A site that combines exposed hydrophobic side chains, charged residues and the edge of a β-strand asks a binder to do several kinds of chemistry at once. It has to cover the greasy surface, accommodate the charges and offer the strand's backbone a hydrogen-bonding partner. The target here, a plasmid stabilization system protein from Desulfovibrionaceae, posed that problem to a nanobody. All structures were modeled, and each verdict on binding is a prediction from the modeled interface, not a measurement.

The target sequence: MLIKWAESAHRDIAAILRYFIEIQEKDVGQHLVKRLFATVDILAEFPNSGRPGQVKGTRELVIPDQSYVLVYKVTDHVEIARVLHSRQRWP

The starting nanobody, numbered sequentially rather than by an antibody scheme: QVQLVETGGGLVQTGGSLRLSCKASGRNLNRYSIGWFRQAPGKERDFVAKIYWIVGYTTYADSVKGRFTISRDNASNMVYLLMNNLKPEDTAVYYCAAGEWFVTSPYNARYYDYWGQGTQVTVSS

Predicted starting complex, target first:
């Protein structure tokens, strides 16, 4: 399936990378973002892997070991809506 | 806004190795996946490999996995495709391409907006 990233999800990725640079953990942030990209590629094949999301019409996939959640929609494509730390409020 | 120039094609024997190079020029390369596609005569362009500039995340077509390696050099803005254990079926024109990773499909050249001129790779039996 086609993958699209919402503008908010672009900003979430950038914010993650910036945060880890600011705390002097650049390599941790890069590893996390590589895992996020790999997980999203899996969703292209298995789009229903996440649980039904808190917002109607969305799904959520928890990234193990990293305390992050992908919030996404499945239509004729997979749209990544947000990339949130598990302690961030959502919606 | 991305320009791509391939080099390194040529004639090589079955089992041999070849390294292709792609010089990328442009602003905001972190927005892009840089990839290699190949086109044999009478066939469509097939995905070979890609790398996301932003963090070096790589993906390979099943037919080349374990034989080909994509890499980048941030200092020189180069992308490389190291091709080992080459087979006659690897014979094709190889293209370097760039597309935004914000919209992607694993196999689809349609989502790559910028293309190099191509370089011929011929694997003799």
């Amino acid at each position: 399936m086609l993958i699209k990233w919402a503008e908010s999800a672009h900003r979430d990725i950038a914010a993650i990378l910036r945060y880890f640079i600011e705390i002097q953990e650049k390599d941790v942030g890069q590893h996390l973002v590589k895992r996020l990209f790999a997980t999203v590629d899996i969703l292209a094949e298995f789009p229903n892997s996440g649980r039904p999301g808190q917002v109607k019409g969305t799904r959520e996939l928890v990234i193990p070991d990293q305390s992050y959640v992908l919030v996404y929609k499945v239509t004729d494509h997979v749209e990544i809506a947000r990339v949130l730390h598990s302690r961030q409020r959502w919606p | 806004q991305v320009q791509l120039v391939e080099t390194g094609g040529g004639l090589v024997q079955t089992g041999g190795s070849l390294r292709l190079s792609c010089k990328a020029s442009g602003r905001n390369l972190n927005r892009y996946s840089i990839g290699w596609f190949r086109q044999a005569p009478g066939k469509e362009r097939d995905f070979v490999a890609k790398i996301y500039w932003i963090v070096g995340y790589t993906t390979y077509a099943d037919s080349v996995k374990g034989r080909f390696t994509i890499s980048r050099d941030n200092a020189s803005n180069m992308v490389y495709l190291l091709m080992n254990n080459l087979k006659p079926e690897d014979t094709a024109v190889y293209y370097c391409a760039a597309g935004e990773w914000f919209v992607t499909s694993p196999y689809n050249a349609r989502y790559y907006d910028y293309w190099g001129q191509g370089t011929q790779v011929t694997v003799s039996s």

At the start, the nanobody's CDR2 loop lay against the helical part of the site, with Y52, I54, V55 and Y57 gathered around target F37. In CDR3, W101 reached both F37 and W5 of the target, while F102 and T104 made backbone hydrogen bonds to the target strand at W5 and I3, respectively. Each mutant was built on the best design so far, the parent, and compared with it.

Bottom line on V103W/Y111W: much poorer predicted binding. The binder's V103 had rested against target L2 and K4, and Y111 against L2. Both tryptophans kept those partners, W103 also reached target H77, and binder W101 picked up target H10. The contacts did not explain the drop, though two large rings may have been awkward to fit beside the same leucine. The starting design remained the parent.

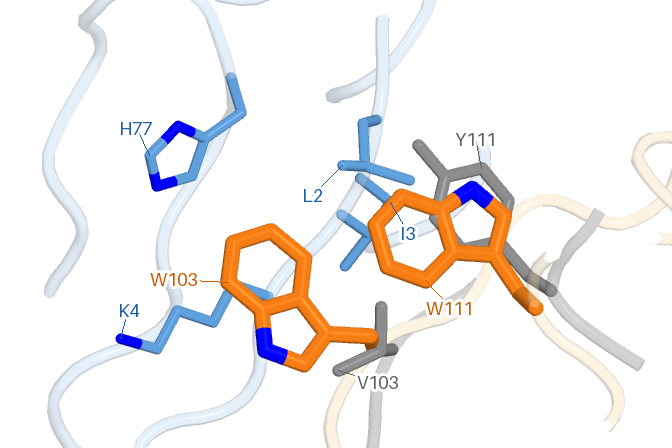
V103W/Y111W, with old side chains in gray, new ones in orange, and target L2, I3, K4 and H77 in blue. These views use one predicted model apiece and draw its polar contacts as dashes; the discussion ignores those that don't recur across predictions.

The V55E/F102L variant's predicted affinity for the target fell sharply. In the parent, V55 sat among target L17, Q30, V33, K34 and F37, and F102 leaned on target H10. The mutant could not be placed reliably on the target. Burying a carboxylate in V55's largely nonpolar surroundings would plausibly be costly, but losing the aromatic ring at 102 may also have mattered.

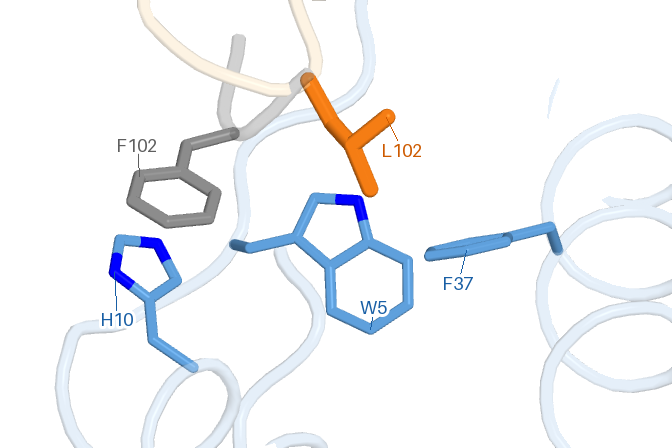
F102L laid onto the parent's pose, near target W5, H10 and F37.

In silico, T104S/A109P raised affinity for the target. Serine kept the backbone hydrogen bond to target I3 but gave up threonine's packing against it. Position 109, also in CDR3, had no lasting contact before or after. With no new contact to explain the gain, one possibility is that proline steadied a useful loop shape. This mutant became the parent.

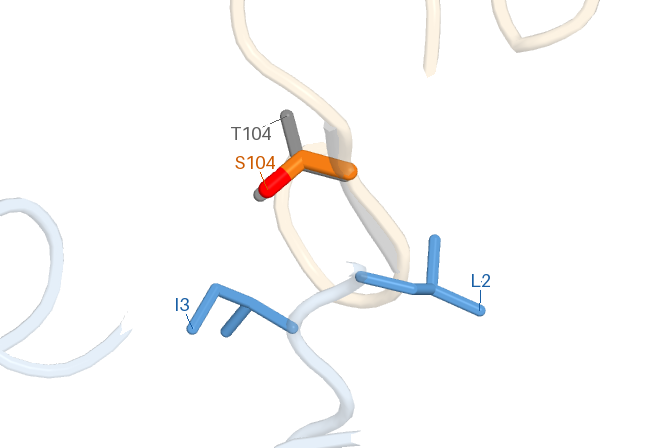
T104S beside target L2 and I3.

For V55W/W101M, the bottom line was far weaker predicted binding. The pair put a bulky ring in V55's niche on the helical surface and removed the ring that had touched target W5 and F37. No dependable bound structure emerged. Crowding at 55, the loss of a broad, flat surface at 101, or both could have been responsible.

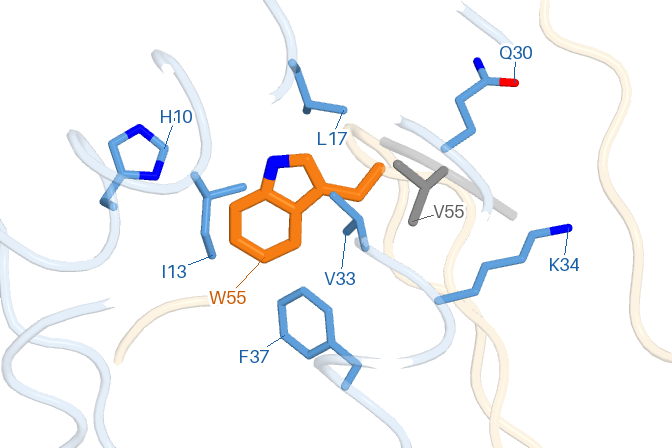
V55W among target residues including L17, Q30, V33, K34 and F37.

The V55G/S105R variant's computed affinity decreased steeply. Glycine removed the side chain that had met target L17, V33 and F37, while arginine added length and charge where CDR3's S105 had only grazed target L2. How this mutant would sit was unclear. An emptied hydrophobic niche and a floppier CDR2 were reasonable suspects, though the arginine could not be cleared.

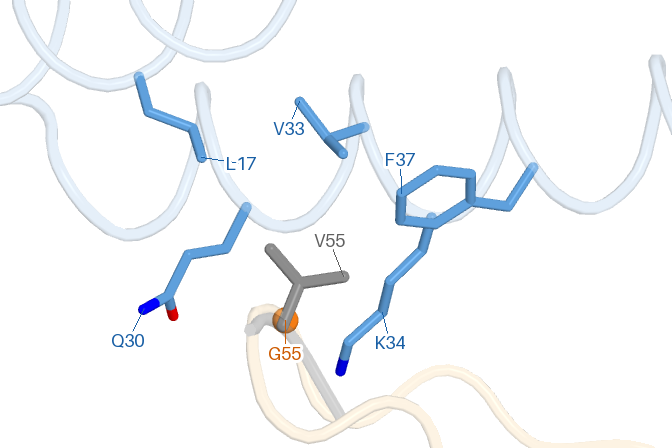
V55G laid onto the parent's pose, with target L17, Q30, V33, K34 and F37.

In the model, T59F/S105H lowered affinity greatly. Both original residues were small, polar and peripheral, with CDR2's T59 brushing target D41 and S105 brushing target L2. With rings in their place, the nanobody had no well-defined position on the target. Such light contacts explained little, although a residue that hardly touches the target may still have little room to grow.

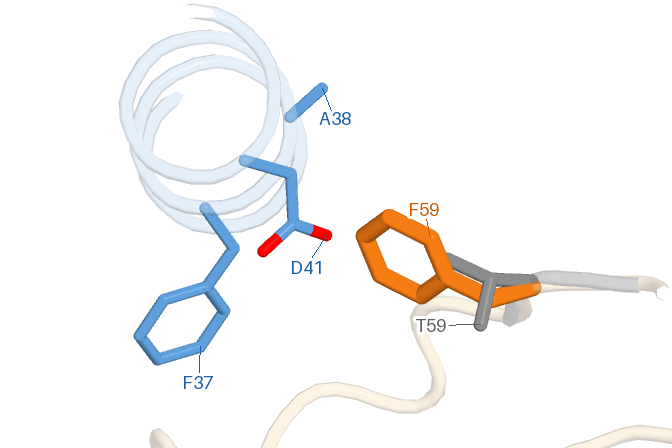
T59F laid onto the parent's pose, near target F37, A38 and D41.

Bottom line on R31L/F102R: improved predicted binding. R102 kept the backbone bond to target W5 and the packing on H10, and it added packing on W5 and a salt bridge to target E7. Arginine can suit such a spot because it lies well against aromatic rings while offering a charged, hydrogen-bonding tip. In CDR1, L31 just reached target H10, where R31 had held no stable contact. The contacts pointed toward position 102, but the two effects were not separated. Both mutations were carried forward.

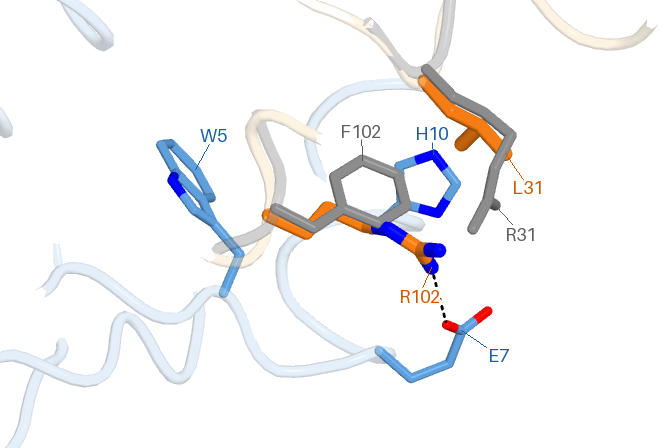
R31L/F102R with target W5, E7 and H10.

The Y57W/S104P variant's modeled affinity dropped a long way. Y57 had lain across target K34, F37, A38 and D41 and hydrogen-bonded to D41, while S104 had paired with the backbone of target I3. The mutant's placement was too uncertain to read. Tryptophan lacks tyrosine's hydroxyl, and proline lacks a backbone NH and restricts strand geometry, so either could have disrupted a polar anchor.

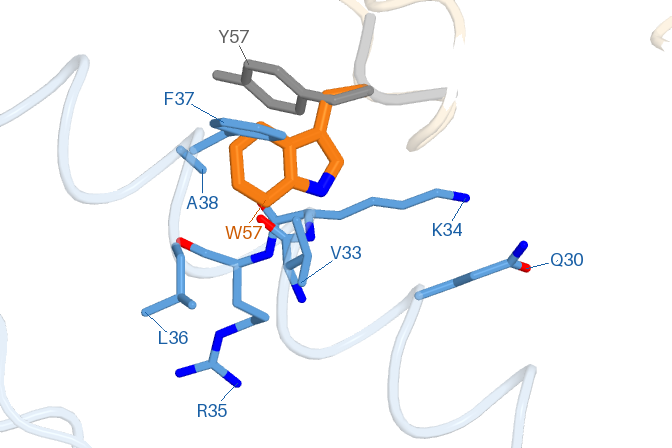
Y57W laid onto the parent's pose, with target residues including K34, F37 and A38.

In silico, L31M/V103A cut affinity substantially. L31 had skimmed target H10, and V103 had pressed against target K4. The mutant gave no trustworthy arrangement to compare. Binder position 103 lies between the two residues that bonded to the target strand, and valine favors an extended backbone more than alanine does, so that pairing may have suffered. A contribution from methionine remained possible.

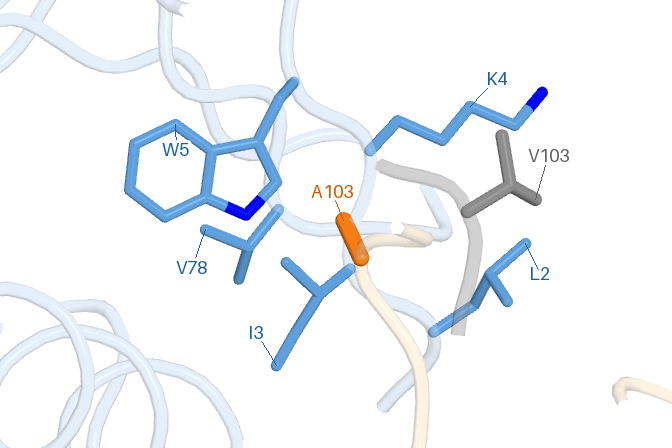
V103A laid onto the parent's pose, with target L2, I3, K4, W5 and V78.

The verdict on G56M/P106A was much poorer predicted binding. In CDR2, M56 touched target K34 as lightly as glycine had, and in CDR3, A106 lost proline's faint contact with target M1. The binder's V55 also came away from target L17. Glycine permits unusual backbone angles and proline restricts them, so replacing these two may have reshaped the loops.

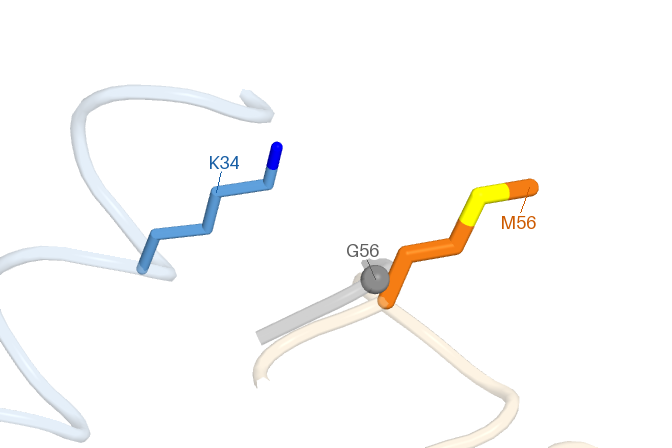
G56M next to target K34.

The R102S/S104T variant's predicted affinity decreased. Both backbone bonds to the target strand survived, and S102 still touched target H10, but the packing on W5 and the salt bridge to E7 were gone. Binder V103 regained contact with target L2. The shorter reach at 102 offered a likely explanation, although the return to threonine at 104 also undid half of an earlier favorable pair.

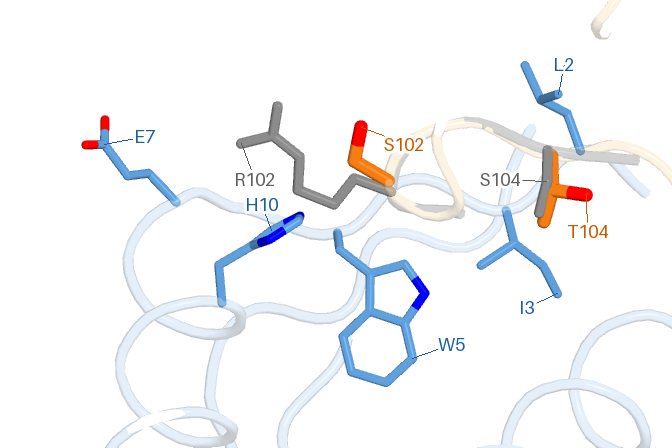
R102S/S104T with target L2, I3, W5, E7 and H10.

By computation, V55N/Y111W lowered affinity severely. Asparagine is close to valine in size, but it brought a polar amide to the spot facing target L17, V33 and F37, where shed water might be hard to replace. Tryptophan enlarged the residue that had covered target L2. No convincing complex was found, and since Y111W had already appeared in a poor mutant, either mutation could have been at fault.

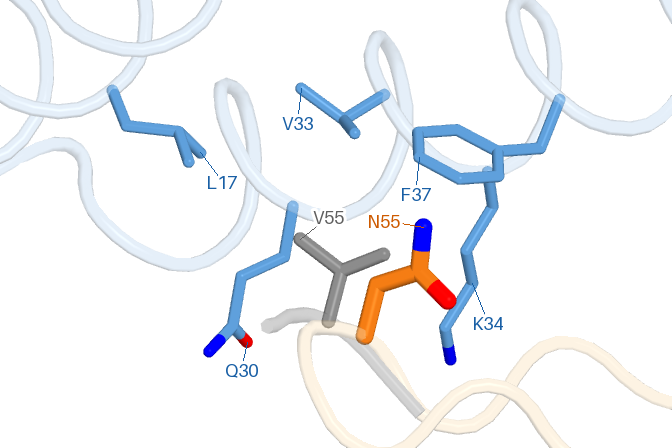
V55N among target L17, Q30, V33, K34 and F37.

Bottom line on Y52I/T59M: stronger predicted binding. I52 kept tyrosine's contact with target F37, so that contact did not require a ring. M59 settled against target D41, which threonine had scarcely reached. Elsewhere in the binder, K50 formed a salt bridge with target D41, R102 hydrogen-bonded to target H10, and P106 met target I3. Gains in both loops suggested that the two CDR2 mutations let the whole nanobody seat better. This became the new parent.

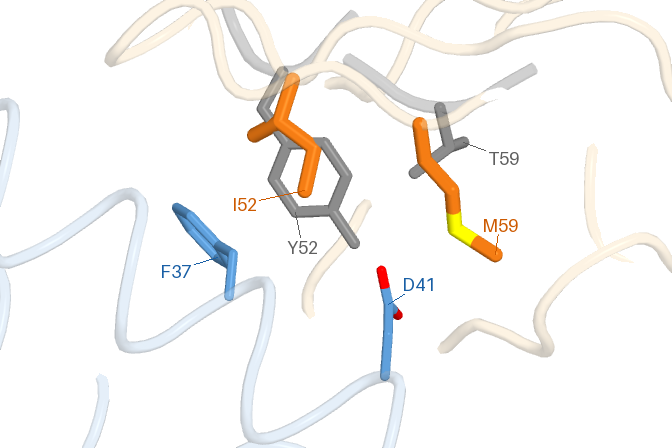
Y52I/T59M with target F37 and D41.

The V55I/R102W variant's expected affinity fell heavily. Isoleucine added just one carbon in the niche around target L17 and V33, while tryptophan replaced an arginine that had engaged target W5, E7 and H10. The model could not settle on a binding mode. The niche may have been too tight even for isoleucine, or position 102 may have missed arginine's flexibility and polar tip.

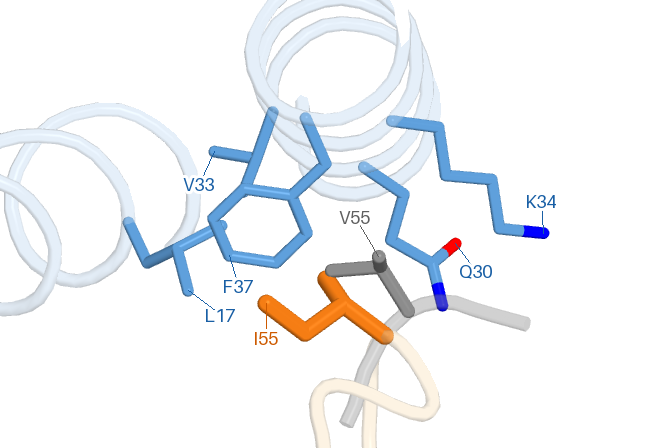
V55I among target L17, Q30, V33, K34 and F37.

In silico, E100D/N108S increased affinity. Neither CDR3 position made a persistent contact with the target, before or after. Binder P106 gained packing on target D41, while R102 lost its salt bridge to target E7, so that bridge was apparently dispensable. The shorter side chains may have adjusted the loop's shape, but the contacts gave no clear reason. Both mutations joined the parent.

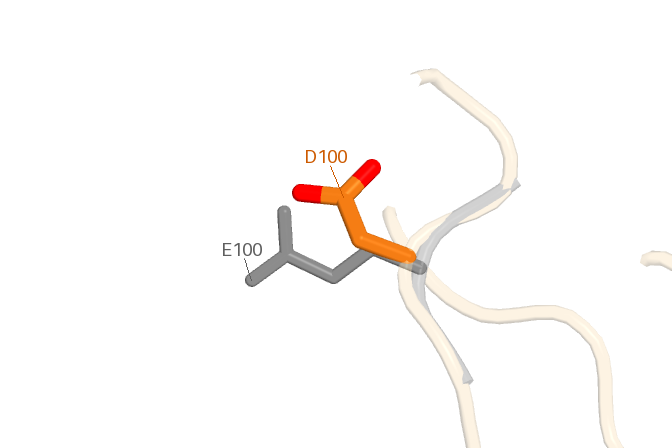
E100D, with no target residue close enough to be drawn.

For L31V/Y107D, the bottom line was poorer predicted binding. CDR3's Y107 had hydrogen-bonded to target E45, and aspartate, shorter and of the same charge as that glutamate, made no stable contact. V31 lost the light touch on target H10. Binder M59 also left target D41, while W101 gained target I13. The missing hydrogen bond was a plausible part of the cost.

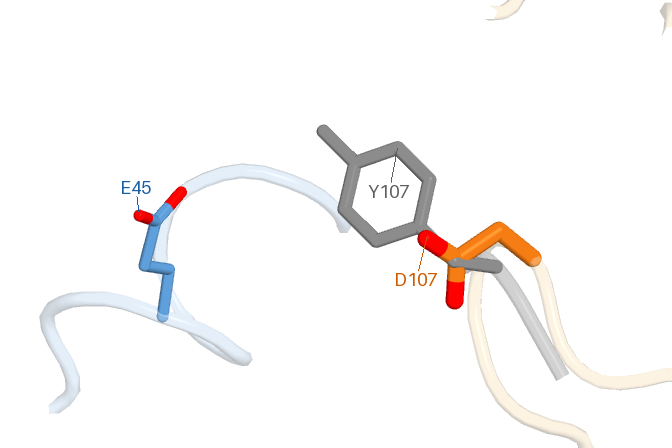
Y107D with target E45.

The K50N/I54L variant's computed affinity declined sharply. In CDR2, K50 had paired with the charge of target D41, and I54 had nestled against target L17 and F37. The mutant's bound geometry was unresolved. Short, neutral asparagine cannot make a salt bridge, and leucine branches differently from isoleucine, so the loss could have come from charge, shape or both.

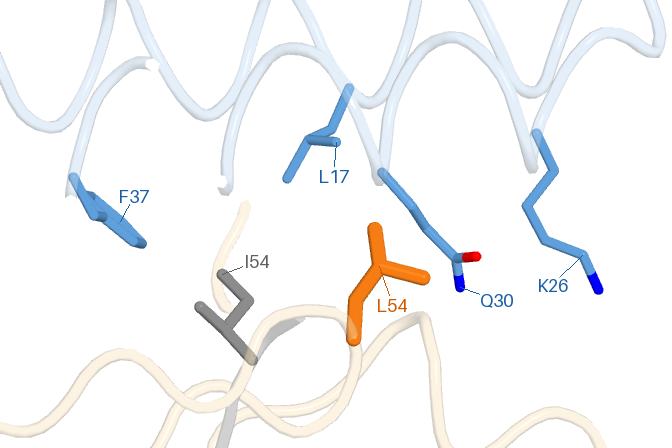
I54L with target L17, K26, Q30 and F37.

In the model, W101Y/R102S reduced affinity by a wide margin. W101 had spanned target W5, H10 and F37, and R102 had reinforced it at W5 and H10. The mutant could not be positioned with any certainty. Shrinking both neighbors probably left too little surface to cover this aromatic cluster.

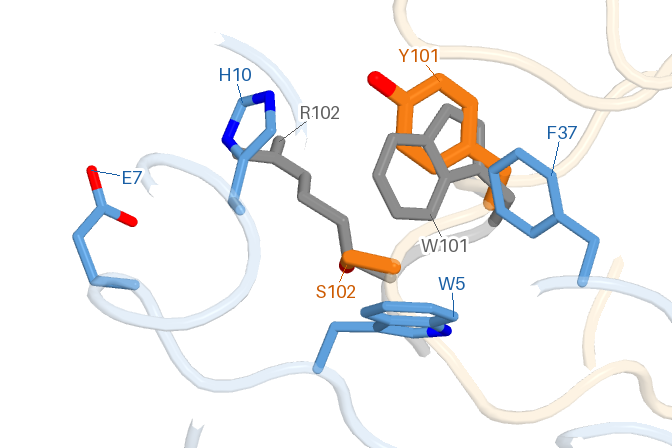
W101Y/R102S laid onto the parent's pose, with target W5, E7, H10 and F37.

Bottom line on W101M/P106D: far poorer predicted binding. Methionine replaced the ring facing target W5, H10 and F37, and aspartate replaced a proline that by now lay against target I3, D41 and A44. No reliable structure was available to check, but lost aromatic packing and a negative charge beside target D41 were both credible causes. The parent was kept.

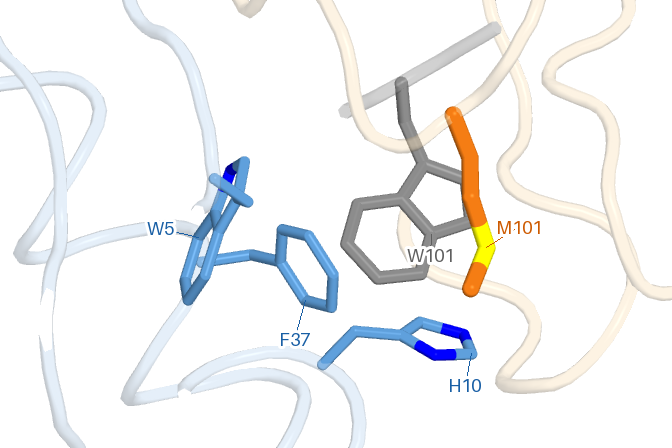
W101M with target W5, H10 and F37.

The best design overall carried R31L/Y52I/T59M/E100D/F102R/T104S/N108S/A109P. It was predicted to bind far better than the starting nanobody, and its interface was modeled with confidence.

Its sequence: QVQLVETGGGLVQTGGSLRLSCKASGRNLNLYSIGWFRQAPGKERDFVAKIIWIVGYTMYADSVKGRFTISRDNASNMVYLLMNNLKPEDTAVYYCAAGDWRVSSPYSPRYYDYWGQGTQVTVSS

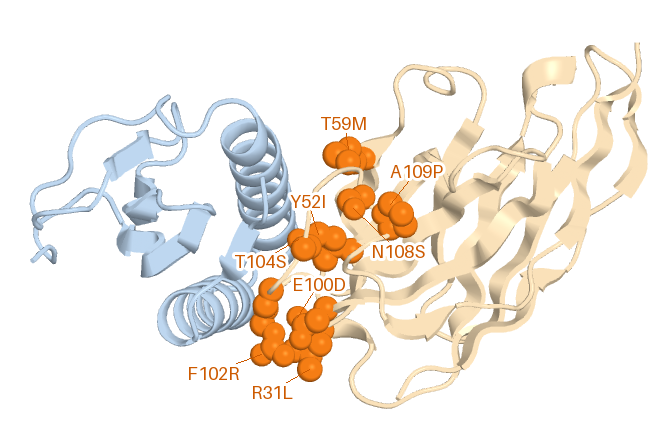
The whole final complex, with the target in pale blue, the binder in pale orange and the side chains that differ from the start as orange spheres.

Because mutations came in pairs, the lessons for single positions are inferences. The predictions favored a close-fitting hydrophobic cover for target F37 and L17, built from binder I52, I54 and V55, with Y57 alongside and W101 bridging to target W5 and H10. Every mutant that replaced V55 or W101 fared much worse. Along the target strand, they favored backbone hydrogen bonds from binder positions 102 and 104, with a long arginine at 102 to meet target W5 and H10, valine at 103, a small serine at 104 and tyrosine at 111 against target L2.

Around the target's acidic D41, the predictions favored a positive charge at binder position 50, a hydrogen bond from Y57 and packing from M59 and P106, with Y107 reaching target E45. They also favored the designs carrying D100, S108 and P109, which may shape CDR3 without steadily touching the target. The changes to avoid, on this computed evidence, were altered size or polarity at 55, smaller side chains at 101, extra bulk at 103, 105 or 111, proline in the strand-pairing segment, and acidic residues facing target D41 and E45.